The face of Holliday junction resolvase covered by the binder began with a helix carrying tryptophan, tyrosine and several alanines, and ended in a short loop rich in acids, with one arginine among them. The enzyme cuts the four-way DNA junctions formed during recombination. The binder was an antibody Fv; its chains are marked H: and L:, and every chain is numbered sequentially from its first residue.

Target sequence: MTRTRTRRSAKAAGAWFERTIADYLAAALEDDRIDKRAKTGARDKGDILGVRAHGQRVVIECKNTARLALPEWTNEAHTEANNDDALVGVVIHKRHGVAAPGRQWVAMTVDDLLALISGSRHGHRTEVSE

Starting binder: VH: EVQLQQSGPVLVKPGASVKISCKASGYTFTGHYMHWVRQSNGKSLEWIGRIDPEDGDTSYKHNFKDKASLTVDKSSSTAYMELHSLTSEDSAVYYCARSKLRYWGQGTTLTVSS VL: QAVVTQESALTTSPGETVTLTCRSSTGADIRQLSTNWVQEKPDHLFTGLIAGTSYRAPGVPARFSGSLIGDKAALTITGAQTEDEAIYFCALRFDDLRVFGGGTKLTVL

The structures, like the direction of every change in binding, were computed, and no measurement has confirmed them.

In the starting model, the heavy chain held the loop: H:D52 and H:E54 formed salt bridges with the target's R33, and H:R98 formed one with E30. The light chain lay mostly along the helix, around W16, D23, Y24 and A27, while L:R93 and L:R98 paired with D35 and D32. This was the first working design.

The first mutant combined S to K at position H:99 with P to L at position L:58. H:S99, in CDR-H3, hydrogen-bonded to D32 and its backbone; L:P58, in CDR-L2, only grazed E30. Per the model, binding after the two mutations moved downward relative to the working design, which stayed as it was. H:K99 formed a salt bridge with E30, but H:R98 lost its own, and the D32 bonds of H:S99 and the H:K100 backbone went too. The new lysine probably competed with H:R98 for the same acid. L:L58 found no stable contact.

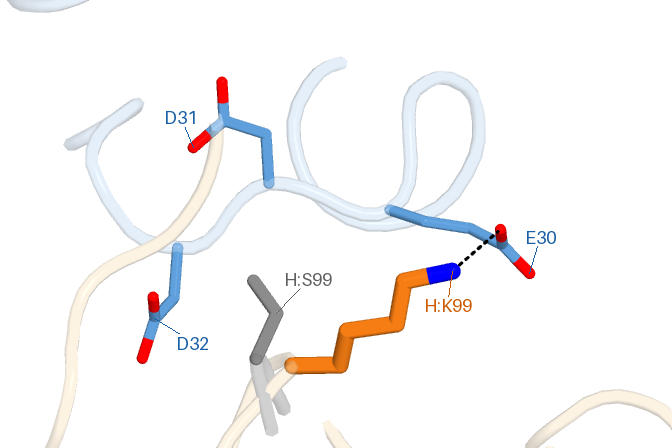
S to K at position H:99, near the target's E30, D31 and D32. Only one of the repeated predictions is pictured each time, with dashes for its possible hydrogen bonds; the description keeps to bonds found in a majority of the models.

Next came E to D at position H:54 with Y to N at position L:55. H:E54, in CDR-H2, bridged to R33; L:Y55, in CDR-L2, lay against D23, Y24 and A27. The predicted outcome of the pair was a loss of binding to the target, and neither mutation was kept. H:D54 scarcely reached R33, and L:N55 touched only A27. Asparagine, smaller than tyrosine, probably covered too little of the helix, though the pair did not separate the two effects.

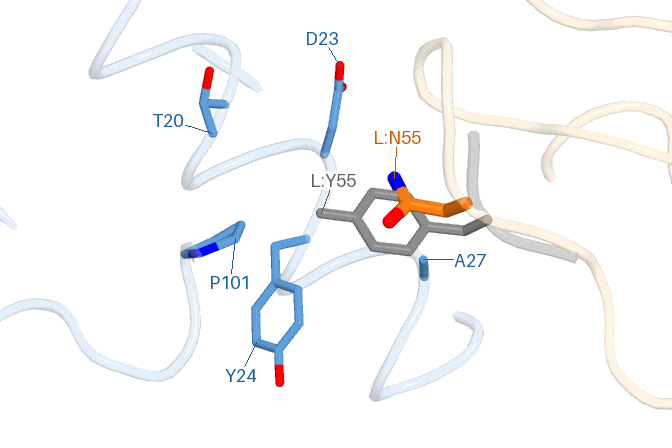
Y to N at position L:55, near the target's D23, Y24 and A27.

The next mutant carried Y to H at position H:33 and Q to R at position L:32. H:Y33, in CDR-H1, packed against D32 and R33; L:Q32, in CDR-L1, packed against W16. It would seem from the model that the pair left affinity for the target much lower, so the working design stood. H:H33 kept both neighbors and added a hydrogen bond to D32. L:R32 gave up W16, and its backbone bonded to R19. Two like charges near each other, L:R32 and R19, were a plausible cost.

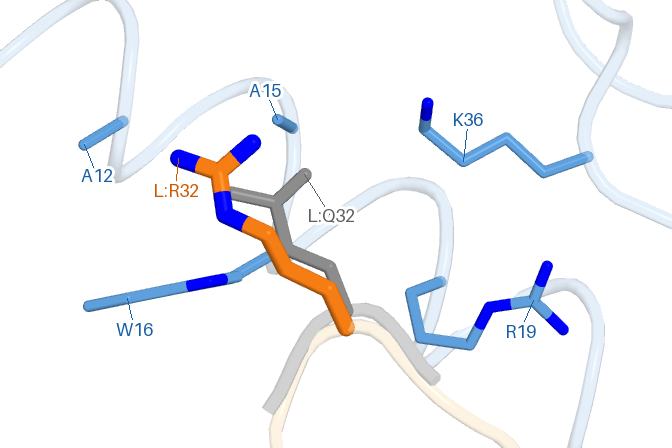
Q to R at position L:32, near the target's W16 and R19.

A single mutation followed, D to E at position L:95 in CDR-L3, where the aspartate made only slight contact with D35. What was modeled in this case appeared to leave binding to the target unaffected, and the mutation was not carried forward. L:E95 packed against A38 instead. The charge was the same before and after, which may be why little changed.

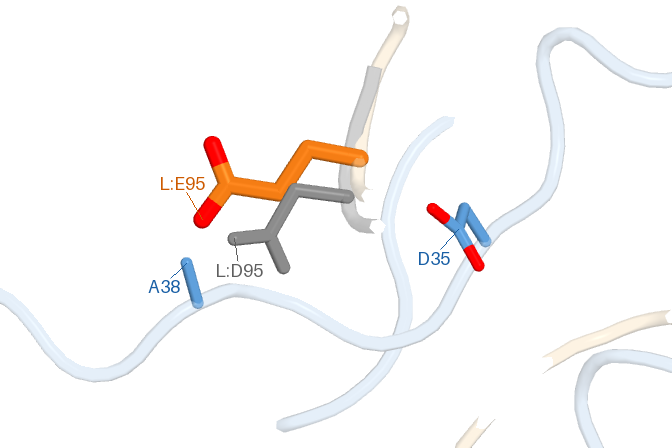
D to E at position L:95, near the target's D35 and A38.

S to D at position H:99 was then paired with S to H at position L:34. H:S99 still held its hydrogen bonds to D32 and its backbone, and L:S34, in CDR-L1, bonded to D23. After these mutations the binder was predicted to show a large loss in affinity relative to the working design, which was retained. The model gave no trustworthy placement for the mutant, so contacts could not explain the result. An added negative charge at H:99, beside E30 and D32, was one likely problem.

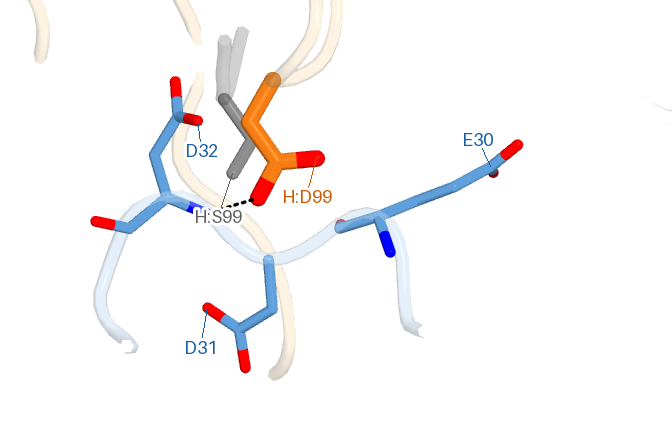
S to D at position H:99, near the target's E30, D31 and D32.

Position L:32 was then changed alone, Q to L, with the glutamine still resting on W16. In this variant, the binder's predicted hold on the target was stronger, and L:L32 entered the working design. Leucine packed against A15 as well as W16. A nonpolar side chain probably suited these nonpolar neighbors better than an amide did.

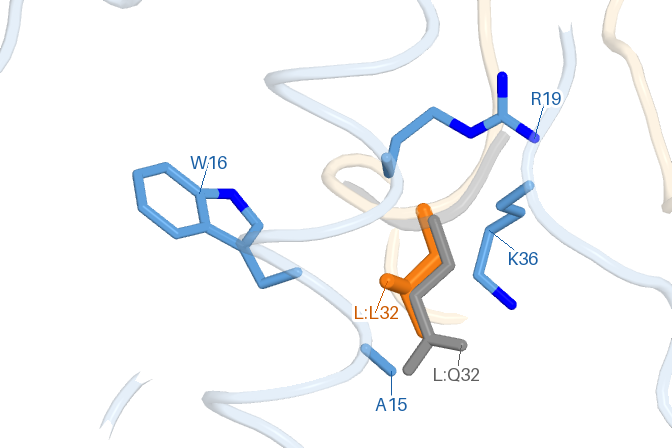
Q to L at position L:32, near the target's A15 and W16.

The next mutant joined E to W at position H:54, replacing the salt bridge to R33, with P to H at position L:58, where proline just brushed E30. Per the model, binding relative to the working design moved neither up nor down, and both mutations were dropped. H:W54 packed against the target's R52, while L:H58 had no stable partner. Tryptophan's large surface may have made up for the lost charge pair.

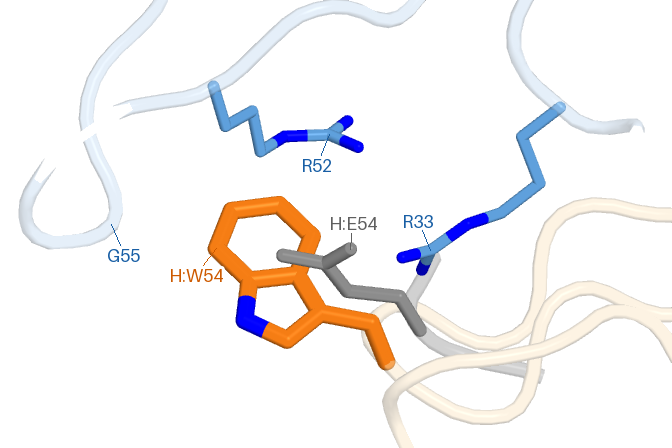
E to W at position H:54, near the target's R33 and R52.

E to N at position H:54, again at the R33 salt bridge, was tried with R to K at position L:31, a CDR-L1 residue packed on W16. The predicted outcome was no real change in binding to the target, and the working design was kept. H:N54 had little contact with R33, yet L:K31 still packed on W16. Lysine is also long and positively charged, which probably made it a fair substitute for arginine.

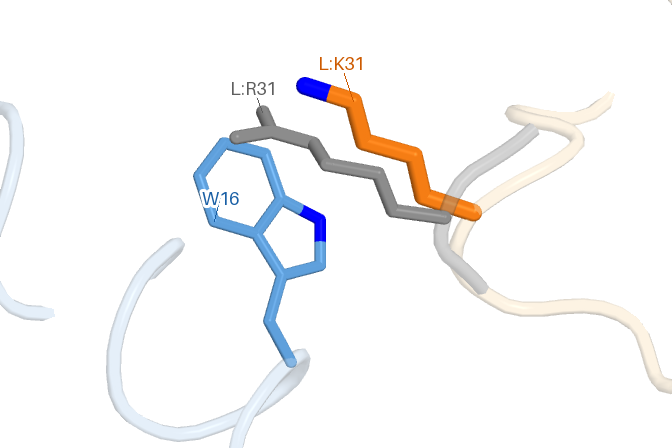
R to K at position L:31, near the target's W16.

Two heavy-chain mutations came next: Y to L at position H:33, where tyrosine packed on D32 and R33, and E to H at position H:54, where glutamate bridged to R33. It would seem from the model that together they left affinity for the target lower; neither was adopted. H:L33 touched the same two residues, and H:H54 hardly met R33. Leucine offered these charged neighbors neither an aromatic ring nor a polar group, a possible weakness that the pairing left unproven.

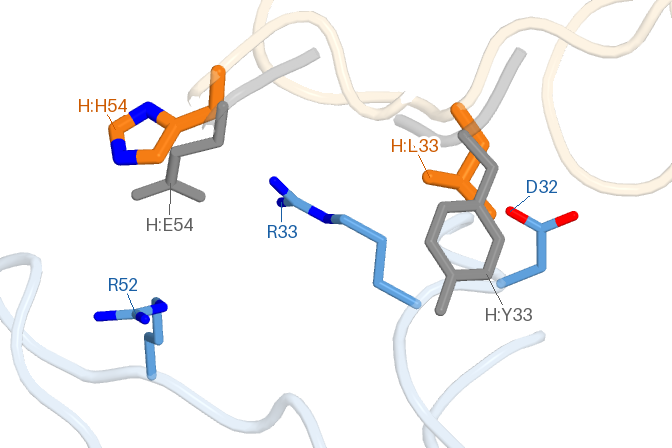
Y to L at position H:33 and E to H at position H:54, near the target's D32, R33 and R52.

Y to N at position H:33 was modeled alone, again replacing the packing on D32 and R33. It appeared to leave binding to the target unaffected, and tyrosine stayed. H:N33 hydrogen-bonded to D32 and still packed on R33, while H:R102 gained a salt bridge with E30. The polar contact perhaps offset the lost aromatic surface.

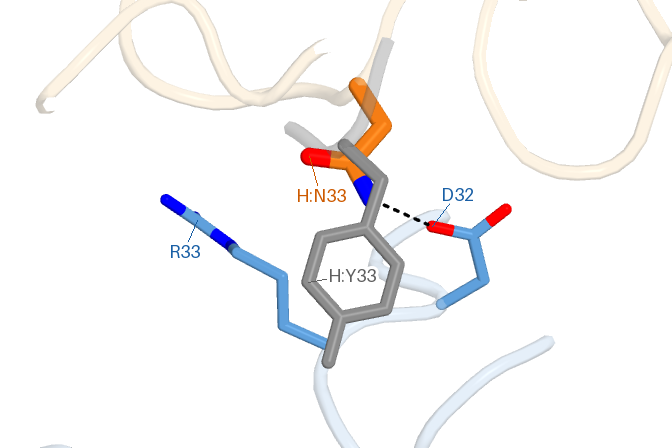
Y to N at position H:33, near the target's D32 and R33.

D to E at position H:57, in CDR-H2, was paired with Y to V at position L:55. H:D57 had no stable contact with the target; L:Y55 covered D23, Y24 and A27. After these mutations, the binder was predicted to show a large loss in affinity relative to the working design, which went on unchanged. No reliable placement emerged, so the contacts were silent on the cause. Valine's smaller, nonaromatic side chain was a reasonable suspect.

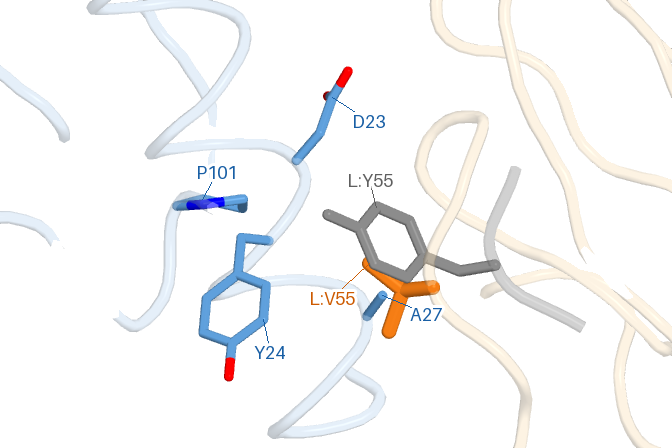
Y to V at position L:55, near the target's D23, Y24 and A27.

The following mutant had H to W at position H:32 and E to Q at position H:54. H:H32, in CDR-H1, hydrogen-bonded to the backbone of E30, and H:E54 bridged to R33. In this variant, the binder's predicted hold on the target was weaker, and both mutations were set aside. H:W32 packed on E30 without the hydrogen bond, and H:Q54 made little contact with R33. The lost polar contact at H:32 may have mattered, but the mutant did not isolate it.

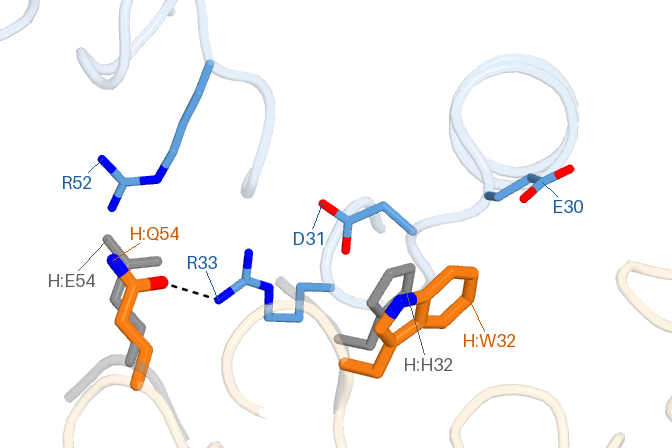
H to W at position H:32 and E to Q at position H:54, near the target's E30 and R33.

G to A at position H:31 was joined by L to W at position L:32. The backbone of H:G31 hydrogen-bonded to R33, and L:L32 packed on A15 and W16. Per the model, binding after the pair moved far downward relative to the working design, so glycine and leucine remained. The mutant's placement was too uncertain to read contacts from. Tryptophan may simply have been too large where leucine fitted.

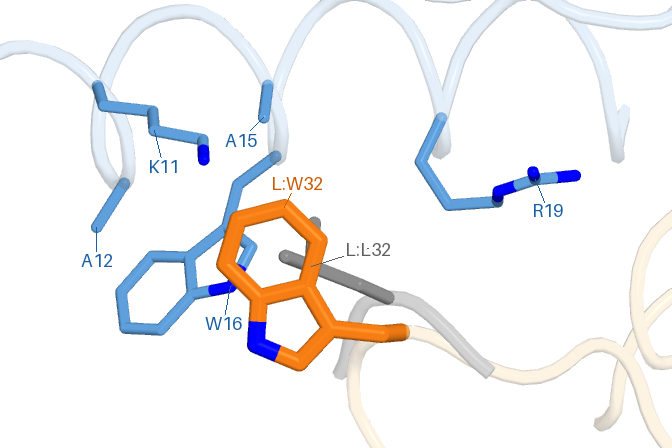
L to W at position L:32, near the target's A15, W16 and R19.

Y to M at position L:55, on the D23, Y24 and A27 patch, came with R to N at position L:98, a CDR-L3 residue in a salt bridge with D32. The predicted outcome was a loss of binding to the target, and the working design held. L:M55 packed on Y24, A27 and A28, but L:N98 touched nothing steadily. New salt bridges from H:K100 to D32 and H:R102 to E30 did not make up the difference; H:S99 lost its bond to the D32 backbone, and L:R93 its packing on D35. Uncharged asparagine could not replace arginine's pairing with D32, a likely part of the loss.

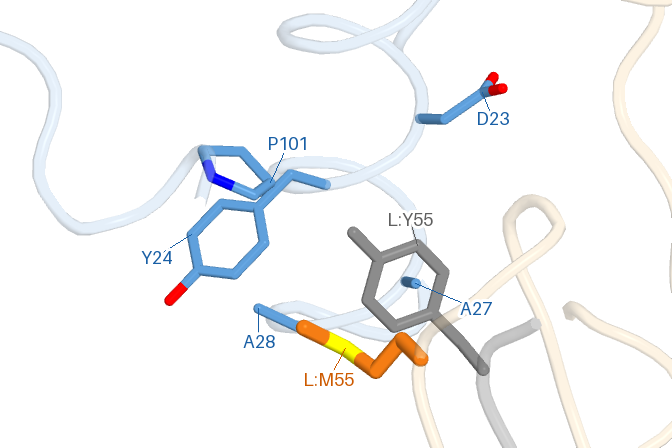
Y to M at position L:55, near the target's Y24, A27 and A28.

The next mutant combined Y to W at position H:33, over D32 and R33, with K to Q at position H:100. H:K100, in CDR-H3, packed on E30 and D32, and its backbone hydrogen-bonded to D32. It would seem from the model that the pair left affinity for the target higher, and both mutations joined the working design. H:W33 kept its neighbors. H:Q100 kept the backbone bond and E30 while reaching A26, and L:R93 bonded to the backbone of I34. H:S99 lost its bond to D32, and L:D95 came near D35, a like charge. An uncharged side chain at H:100 probably sat better against alanine, but credit could not be divided.

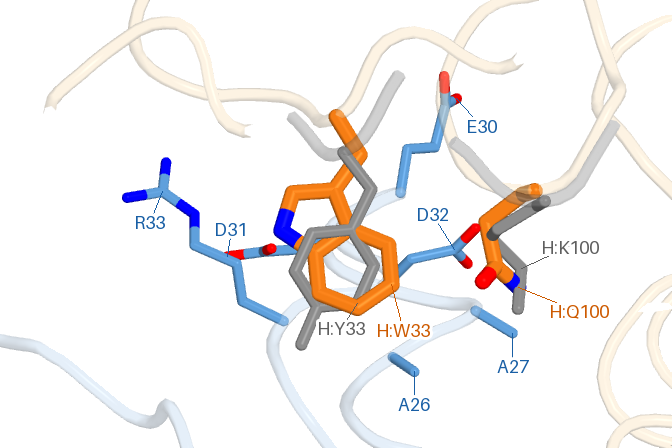
Y to W at position H:33 and K to Q at position H:100, near the target's A26, E30, D32 and R33.

Two light-chain mutations followed: D to N at position L:29, where aspartate hydrogen-bonded to W16 and packed on it, and G to V at position L:52, where glycine lightly touched D23. What was modeled in this case appeared to impair binding to the target severely, and neither mutation was retained. L:N29 lost W16, while L:V52 packed on D23 and A27. H:S99 regained its bond to D32, but L:S34 lost D23, H:Q100 lost A26 and L:R93 lost the I34 backbone. Valine's added bulk may have disturbed these neighbors.

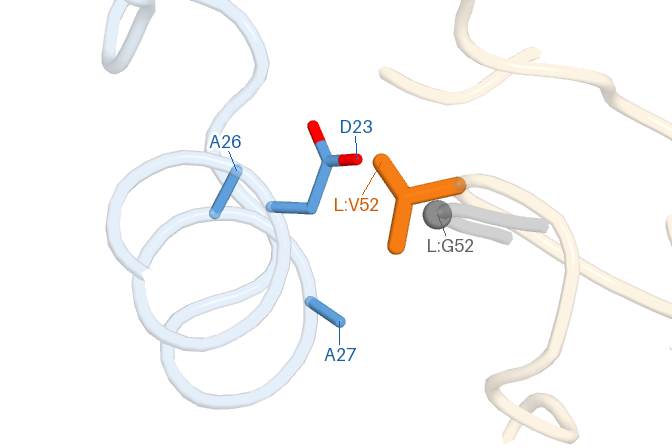
G to V at position L:52, near the target's D23, A26 and A27.

W to N at position H:33 was then paired with Q to V at position H:100. H:W33 packed on D32 and R33; H:Q100 packed on A26 and E30, with its backbone bonded to D32. After these mutations, the binder was predicted to show a gain in affinity over the working design, and both were adopted. H:N33 hydrogen-bonded to D32 and packed on R33, H:V100 packed on A27, E30 and D32, and H:R98 added packing on E30. L:R93 lost the I34 backbone, and L:D95 no longer crowded D35. Nonpolar valine probably suited A27, though the two effects were not separated.

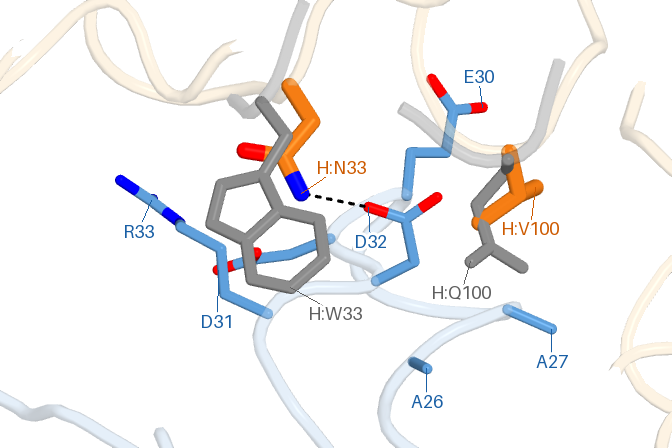
W to N at position H:33 and Q to V at position H:100, near the target's A27, E30, D32 and R33.

That last mutant was the overall best, predicted to bind far better than the starting design, with a confidently modeled interface. It differed from the start by Y to N at position H:33, K to V at position H:100 and Q to L at position L:32.

Final binder: VH: EVQLQQSGPVLVKPGASVKISCKASGYTFTGHNMHWVRQSNGKSLEWIGRIDPEDGDTSYKHNFKDKASLTVDKSSSTAYMELHSLTSEDSAVYYCARSVLRYWGQGTTLTVSS VL: QAVVTQESALTTSPGETVTLTCRSSTGADIRLLSTNWVQEKPDHLFTGLIAGTSYRAPGVPARFSGSLIGDKAALTITGAQTEDEAIYFCALRFDDLRVFGGGTKLTVL

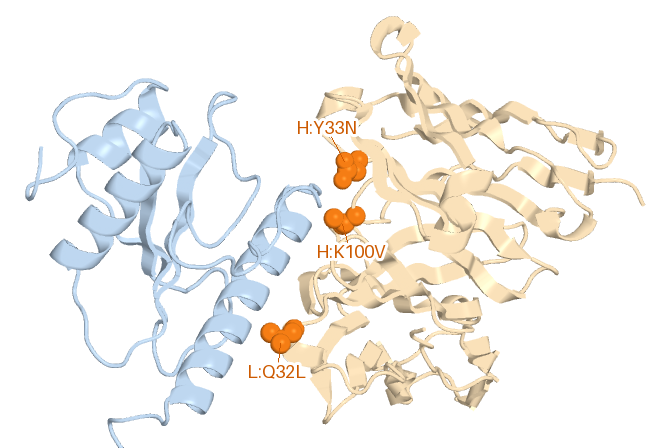
The whole final complex, with the target pale blue, the binder pale orange and the side chains that differ from the start as orange spheres.

For this target, the predictions favored a binder that met the helix and the loop with different chemistry. On the helix, L:32 wanted a mid-sized nonpolar side chain against A15 and W16; leucine helped on its own, while arginine and tryptophan appeared only in much weaker pairs. L:55 was best left as tyrosine over Y24 and A27, since every pair replacing it was predicted to lose binding. L:31 seemed to accept either long, positively charged residue.

At the loop, the final model set H:R98, H:R102, L:R93 and L:R98 against the acids, and H:D52 and H:E54 against R33. H:E54 looked less critical than its salt bridge suggested, because two pairs without it held level. Serine at H:99 was favored over lysine or aspartate, and histidine at H:32 over tryptophan, though all of these were tested in pairs. H:33 depended on its surroundings: asparagine was neutral alone, then part of a gain beside valine at H:100, where uncharged side chains did well in both pairs tried. The predictions advised against adding acid beside E30 and D32, placing positive charge near R19, or adding bulk at L:32 and perhaps L:52.